# Antibody variants against CutA

## The starting design

The starting design was an antibody Fv set against the divalent-cation tolerance protein CutA from Pseudomonadota. Its heavy chain gripped a target loop and the end of the preceding helix, while its light chain rested mainly on another helix. No binding was measured here; every structure and outcome is a computed prediction.

Target sequence: MSNYKLLYITCGSKLEANKIGKFLVKNKLAACTNIIPNIQSIFKWNNKVKSSKEYILIGKTQKKNIKKIIKSVKSQHSYDCPCILFFNIHSGSNTFLKWISNNS

Starting design: VH: EVQLVESGGGLVQPKGSLKLSCATSGFTFSDYPMHWVRQAPGKDLEWVARIKPKPSDYATYYAASVKDRITISRDDSQSMLYLEMNSLRSEDTAMYYCVRAPSHRNVLVLGFWGQGTTLTVSS VL: EIQMTQTTSSLSASLGDRVTISCRASQDIFGFVNWYQQQPDGAVKLLIYYAKKLFSGVPSRFSGSGSGTDYSLTITNLEQEDIATYFCQQMFTASLTFGGGTKLEIK

Folding the sequences together gives this model.
């Protein structure tokens, strides 16, 4: 299982995605982040299907940062229970993976 | 209608303890993050603490000025919010407000406020 | 922690006037600012959140503006019920902080 993780966070606004994305990079908790704007989220609330506009924050990071990322994002996120998920990076270019290691 | 009614204030001696309560009604209490905010006489509003509902395992957050002396808690079955304060100091003299966030997606916004209860720490 | 400064502590205006209340943050807060009205009896209401968004039930004569470190609340067509103290509050960090307040009086 690789040491490298792809971080996936949903945010309620572009401003929030920017805030959390910058925080993660500044504190070397992610090597870089990307924002996917204007997504449509479909979910169930009070037994009814609802939709809303959201933003996806993607990050490239290492396993060692998982606990710190979860703690710090939970404390500043506008959501009660924010989506904070990590996916294994199975493989990638060696130079980019090294760059992630050096910057996170 | 949303109602937040604080109680349990009064006069206490320094180093004493007190537990404030907030009775809530008019909404599904278990769905909402809750806060305490205080205001010393003639002073600024000061955020004290917040507690998230069950999906976030009742996570709590405190202002640095009160950390380790104050505990925020909730009882979802009774729709009650609490603030337990220990080692009270004169600077804890204030009006204490119970506050509900507007939604589970605006946790840091102070949406609905109670009328407050007054705590006085004698000197 | 982030300091919020409201330089004007009190302000007098006439009914029907337009007033602007200012708030300055000690660092960029990127619109993570809310505005509250505290009535003389102590009752507090949210007016504006995220710098510009009007909270439900708040009259449209209230509006918010600003960016970076400098933010403002504007009240148009001032009414008697607007006699209150107005506070800004940042939510850029997990530790929420308030400005010192601006007391609005009607002449």
């Amino acid at each position: 299982m690789s040491n490298y993780k792809l971080l996936y966070i949903t945010c309620g606004s572009k401003l929030e995605a920017n805030k959390i994305g910058k925080f993660l990079v500044k504190n070397k908790l992610a090597a870089c982040t990307n924002i996917i704007p204007n997504i449509q989220s479909i979910f169930k609330w009070n037994n009814k299907v609802k939709s809303s506009k959201e933003y996806i924050l993607i990050g490239k990071t290492q396993k060692k940062n998982i606990k710190k990322i979860i703690k710090s994002v939970k404390s500043q996120h506008s959501y009660d229970c924010p989506c904070i998920l990590f996916f294994n990076i199975h493989s990638g270019s060696n130079t980019f993976l090294k760059w992630i290691s050096n910057n996170s | 209608e949303v109602q937040l009614v604080e109680s349990g204030g009064g006069l206490v001696q320094p180093k004493g303890s007190l537990k404030l309560s907030c009775a809530t009604s008019g909404f599904t209490f278990s769905d909402y993050p809750m806060h305490w905010v205080r205001q010393a006489p003639g002073k600024d509003l000061e955020w004290v603490a917040r507690i998230k509902p069950k999906p976030s395992d009742y996570a709590t957050y405190y202002a640095a000025s009160v950390k380790d002396r104050i505990t925020i808690s909730r009882d979802d079955s009774q729709s009650m919010l609490y603030l337990e304060m220990n080692s009270l100091r004169s600077e804890d003299t204030a009006m204490y407000y119970c506050v509900r966030a507007p939604s589970h997606r605006n946790v840091l916004v102070l949406g609905f406020w109670g009328q407050g209860t007054t705590l006085t720490v004698s000197s | 922690e982030i300091q919020m400064t409201q330089t004007t502590s009190s302000l007098s205006a006439s009914l029907g006037d337009r007033v602007t209340i200012s708030c300055r943050a000690s660092q960029d807060i990127f619109g993570f600012v809310n505005w509250y009205q505290q009535q003389p009896d102590g009752a507090v209401k949210l007016l504006i959140y995220y710098a510009k968004k009007l909270f439900s039930g708040v009259p449209s004569r209230f509006s918010g503006s600003g960016s970076g470190t400098d933010y403002s609340l504007t009240i148009t067509n001032l009414e008697q019920e607007d006699i209150a103290t107005y506070f800004c509050q940042q939510m850029f960090t997990a530790s929420l902080t308030f400005g010192g307040g601006t007391k609005l009086e009607i002449k």

Numbering runs sequentially along each chain. Binder residues are marked heavy or light, and unmarked residues belong to the target.

Heavy CDR-H2 and CDR-H3 converged on the target loop from S78 to D80, with heavy R105 reaching across to S52 and E54 on a strand. Heavy R50, heavy Y61 and light A94 met S75, and heavy L108 lay against Q76. On the other helix, light F32 and light F92 both contacted K19. Each design was built on the parent sequence, meaning the best design up to that point.

## The heavy chain along the target loop

Heavy K52R and heavy V107A were tried together. The lysine had hydrogen-bonded to the backbone of K74 and D80 and leaned on D80. The valine had shared a backbone hydrogen bond with S78 and covered S78, Y79 and D80. Compared with the parent sequence, this design showed a predicted loss of affinity. Its placement was too uncertain to read contacts from, and neither swap could be singled out.

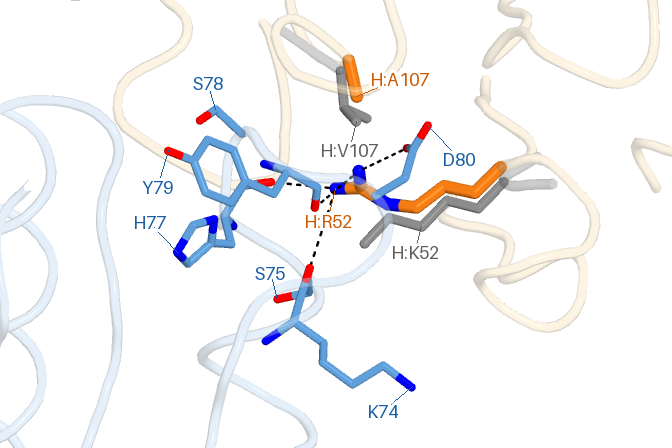
Heavy K52R and heavy V107A are shown near K74 and S78 to D80, with old side chains gray, new ones orange and target residues blue. The close-ups each come from a single predicted structure, whose polar contacts are dashed; the text goes by what most predictions agree on, which may be fewer bonds.

Heavy R105L replaced an arginine that had made a salt bridge with E54, hydrogen-bonded to S52 and Y79, rested against Y79 and bonded through its backbone to S78. Modelling suggested poorer binding. No reliable pose emerged, so the cause stayed open, though a branched hydrophobic side chain may sit badly among these polar groups.

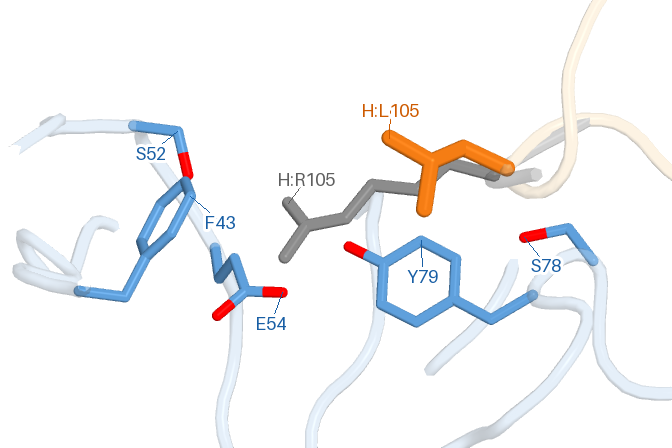
Heavy R105L is shown with target F43, S52, E54, S78 and Y79.

Heavy S56G with heavy R105G removed that same arginine, along with a serine that had touched D80 and hydrogen-bonded to its backbone and side chain. The predicted effect was neutral for binding. Heavy G56 only grazed D80, while heavy G105 kept the backbone bond to S78. Unless the swaps offset each other, the arginine side chain was dispensable, and its loss alone would not explain the leucine result.

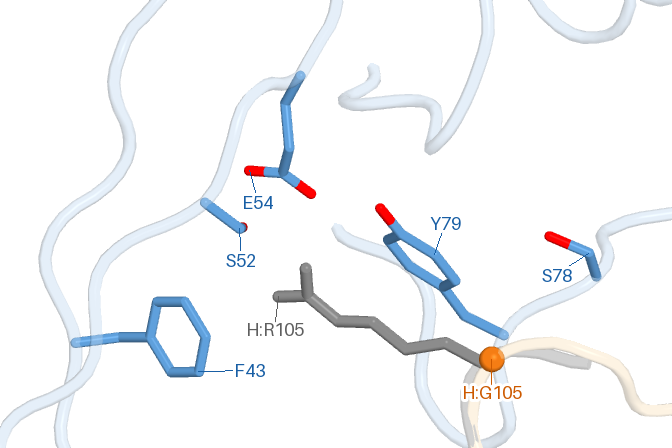
Heavy R105G is shown with target F43, S52, E54, S78 and Y79.

## CDR-L3 at K19

Light F92E replaced a phenylalanine that had lain against K19 and bonded to it through the backbone. In the prediction, this mutant looked like a step backward. It gave no dependable pose. An acid beside a lysine might seem attractive, but the ring's contact with the lysine's hydrocarbon stem may have been worth more.

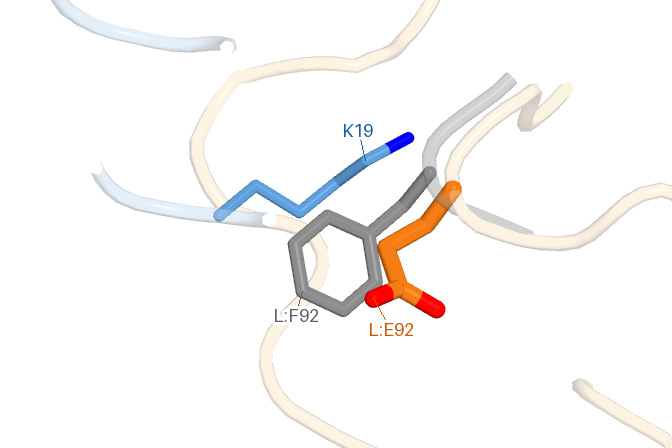
Light F92E is shown beside target K19.

## CDR-H1 and CDR-H2 beside D80

Heavy P33V changed a proline that had no consistent contact with the target. Judged against the parent sequence, the computed effect on binding was an improvement, and the swap was carried forward. The valine only brushed D80, so contacts explained little. Replacing proline may have let the loop settle more comfortably.

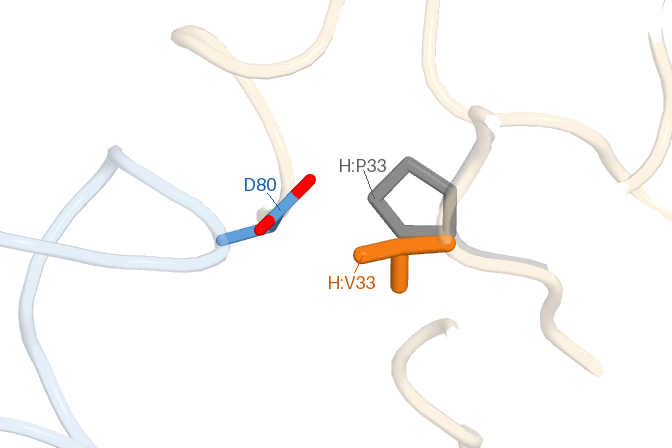
Heavy P33V is shown beside target D80.

Heavy P53S changed another proline, this one resting against D80. Checked computationally, it looked like a large upgrade in binding and joined the parent sequence. The serine hydrogen-bonded to D80 through both its backbone and its side chain. Proline has neither a backbone NH nor a hydroxyl, so the gain probably came from giving the aspartate hydrogen-bond donors.

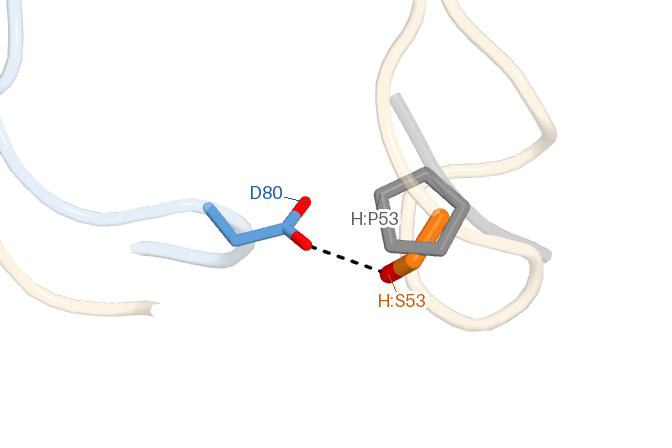
Heavy P53S is shown beside target D80.

## The rim near K22 and N46

Light F30Y added a hydroxyl to a ring that had only skimmed L15 and K22. Compared with the parent sequence, the design showed essentially no change in predicted affinity and was set aside. The tyrosine skimmed the same residues, apparently finding no partner for its hydroxyl.

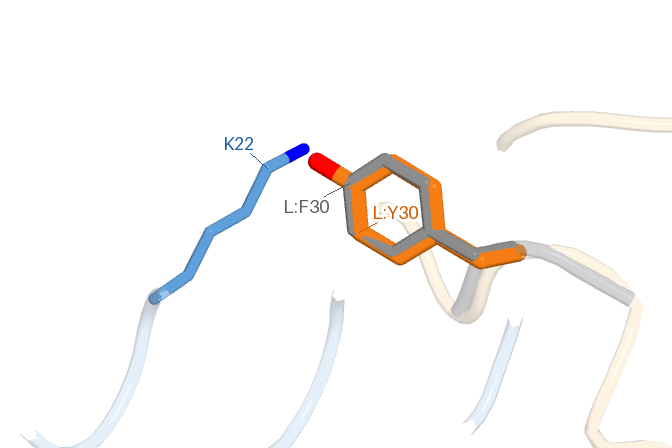
Light F30Y is shown beside target K22.

Heavy D31Q and light F30E altered two marginal contacts, the aspartate's with D80 and the phenylalanine's with L15 and K22. Modelling suggested better binding, and both swaps entered the parent sequence. Heavy Q31 hydrogen-bonded to N46, and light E30 formed a salt bridge with K22. Either contact could have helped, as could removing a negative charge near D80, but neither swap was tested alone.

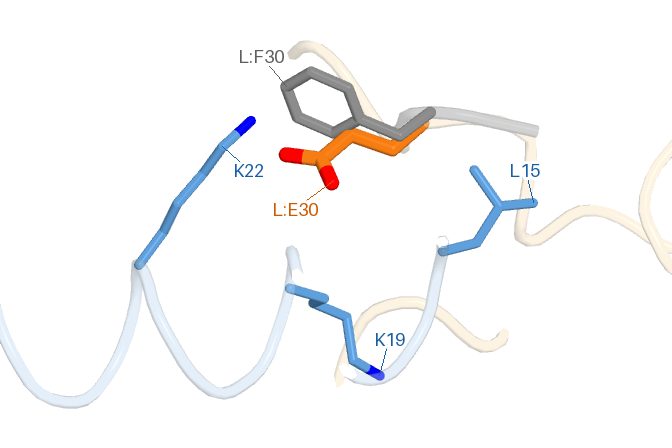
Light F30E is shown with target L15, K19 and K22.

Heavy Q31H was paired with light F92D, changing the glutamine bonded to N46 and the ring lying against K19. The predicted effect was unfavorable for binding. The histidine still bonded to N46, while the aspartate kept the backbone bond to K19 but lost the packing. Given the earlier light F92E result, trading that ring for an acid was the likelier cause.

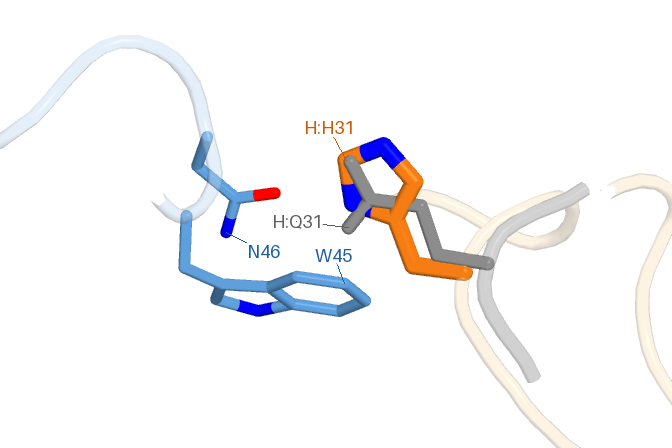
Heavy Q31H is shown with target W45 and N46.

Light E30M replaced the glutamate paired with K22. In the prediction, this mutant looked like a wash, so glutamate stayed. The methionine settled against N18 and K19 instead. Nonpolar contact seemed able to stand in for the salt bridge, or else this position contributed little either way.

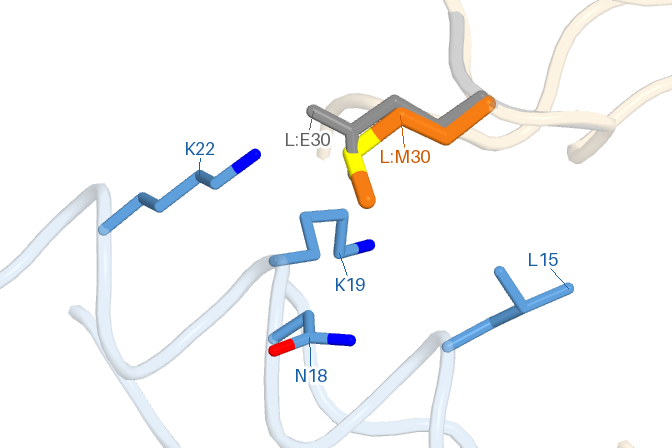
Light E30M is shown with target L15, N18, K19 and K22.

## The helix face at L15, E16 and K19

Light F32Q replaced a ring that had spanned L15, E16 and K19. Against the parent sequence, the computed effect on binding was a reduction. The glutamine hydrogen-bonded to the L15 backbone and still touched K19. Nearby, light E30 gained packing against K22, and light M91 gained a backbone bond to K19. These additions apparently did not repay the loss of broad aromatic cover on the helix.

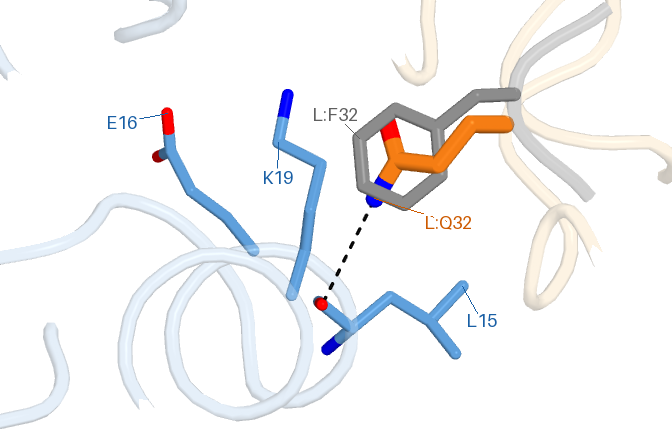
Light F32Q is shown with target L15, E16 and K19.

Heavy S53A was then combined with light F32Q, removing the hydroxyl bonded to D80 as well as that ring. Checked computationally, the pair looked like a binding downgrade. The alanine kept only the backbone bond to D80, the glutamine touched only K19, and heavy S56 gained packing against D80. Since light F32Q was unfavorable alone, the hydroxyl's worth remained unresolved.

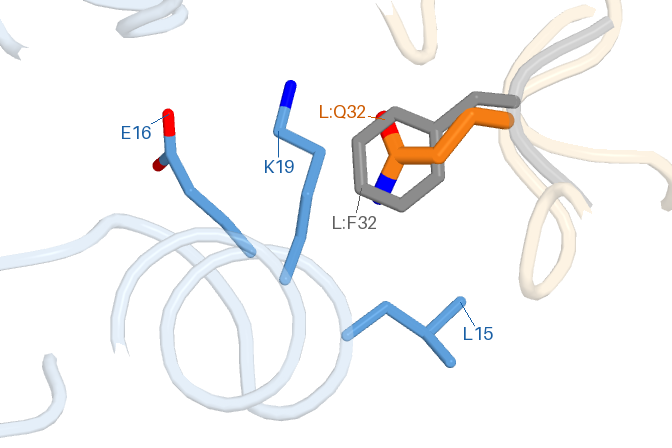
Light F32Q, from the paired design, is shown with target L15, E16 and K19.

## CDR-H2 between K74 and D80

Heavy S56D replaced the serine hydrogen-bonded to the backbone and side chain of D80. Relative to the parent sequence, predicted affinity was about the same, and serine was retained. The aspartate formed a salt bridge with K74 and lay against K74 and C81, while heavy P55 also reached C81. The new contacts probably balanced those given up.

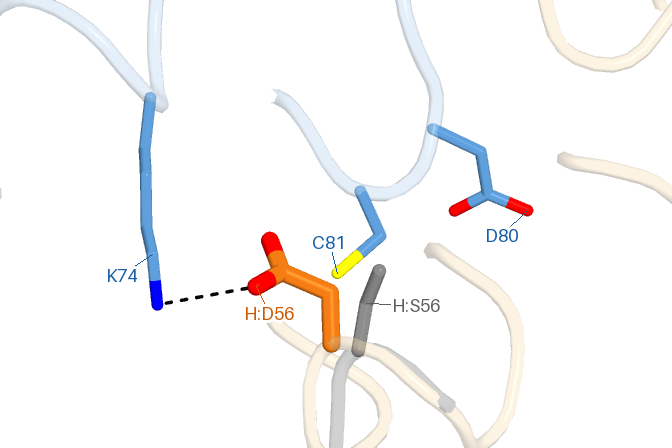
Heavy S56D is shown with target K74, D80 and C81.

Heavy V33Y came with heavy K52Y. The valine by now rested against D80, as did the lysine, which also bonded to the backbone of K74 and D80. Modelling suggested far poorer binding. Heavy Y33 contacted D80 and bonded to its backbone, but heavy Y52 scarcely reached K74. Heavy S53 also lost its backbone bond to D80, and heavy Y61 lost contact with S75. Two bulky rings likely disturbed this closely fitted network, though their shares could not be separated.

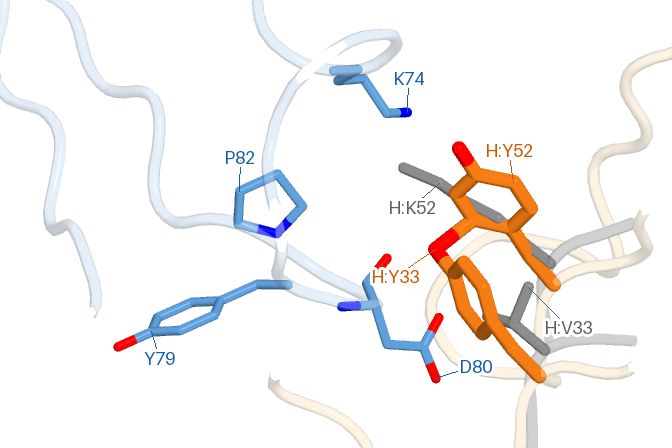
Heavy V33Y and heavy K52Y are shown with target K74, Y79, D80 and P82.

## CDR-H3 near W45 and Y79

Heavy H104S shrank a residue that had leaned on W45 and shared a backbone hydrogen bond with D80. The predicted effect was neutral for binding, and the swap was not kept. Serine preserved the backbone bond without touching W45, suggesting that the ring added little.

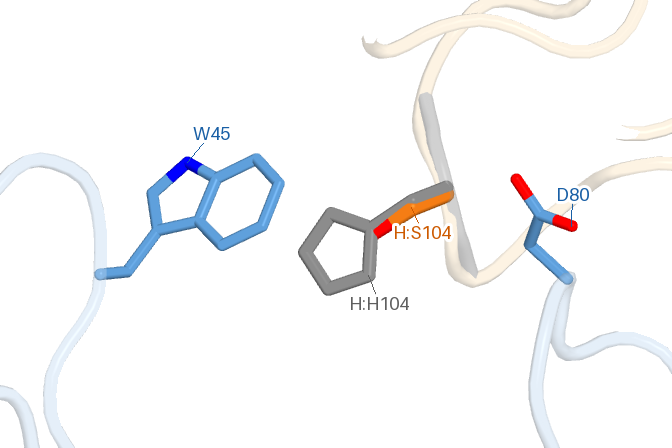
Heavy H104S is shown with target W45 and D80.

Heavy H104S was also paired with heavy R105K. In the parent sequence, the arginine lay against F43 and Y79, bonded to S52 and S78, and made the salt bridge with E54. In the prediction, this mutant looked like a wash and was not adopted. The serine again held its backbone bond to D80, and the lysine kept S52, S78 and Y79 while losing F43 and E54. Backbone bonds seemed to matter more here than either original side chain.

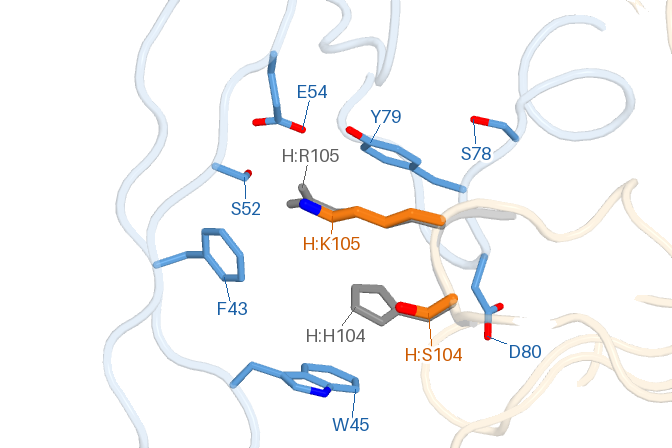
Heavy H104S and heavy R105K are shown with target F43, W45, S52, E54 and S78 to D80.

## The whole interface

The best design carried heavy D31Q, heavy P33V, heavy P53S and light F30E. Its predicted binding was far better than that of the starting design, and its interface was modelled with confidence.

Final design: VH: EVQLVESGGGLVQPKGSLKLSCATSGFTFSQYVMHWVRQAPGKDLEWVARIKSKPSDYATYYAASVKDRITISRDDSQSMLYLEMNSLRSEDTAMYYCVRAPSHRNVLVLGFWGQGTTLTVSS VL: EIQMTQTTSSLSASLGDRVTISCRASQDIEGFVNWYQQQPDGAVKLLIYYAKKLFSGVPSRFSGSGSGTDYSLTITNLEQEDIATYFCQQMFTASLTFGGGTKLEIK

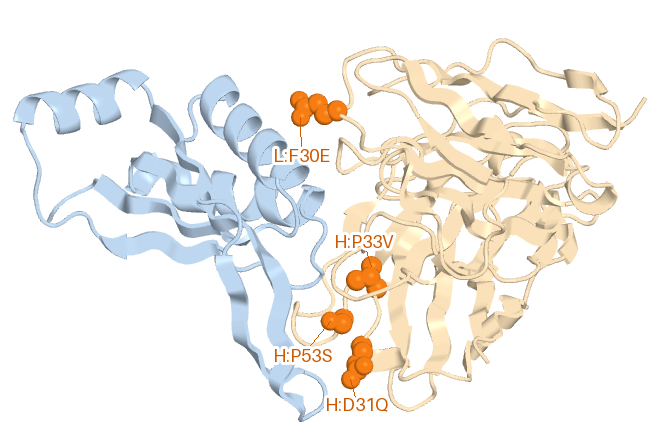
The final complex is shown with the target pale blue, the binder pale orange and the side chains that differ from the start as orange spheres.

The predictions favored a binder that surrounds target D80 with hydrogen-bond donors. Serine in place of proline at heavy 53 gave the largest gain, alongside a compact valine at heavy 33. Lysine at heavy 52 appeared worth keeping, though it was only changed in pairs. On the helix bearing K19, the predictions favored aromatic rings at light 32 and light 92 over the polar or acidic replacements tried.

Heavy 104 and heavy 105 seemed to work chiefly through backbone bonds to D80 and S78, and heavy 56 accepted several side chains. At the rim, glutamine at heavy 31 and glutamate at light 30 were favored together, with methionine serving about as well at light 30. The choices to avoid, as modelled, were proline at heavy 33 or heavy 53, leucine at heavy 105, glutamine at light 32, acids at light 92, heavy K52R with heavy V107A, and above all paired tyrosines at heavy 33 and heavy 52.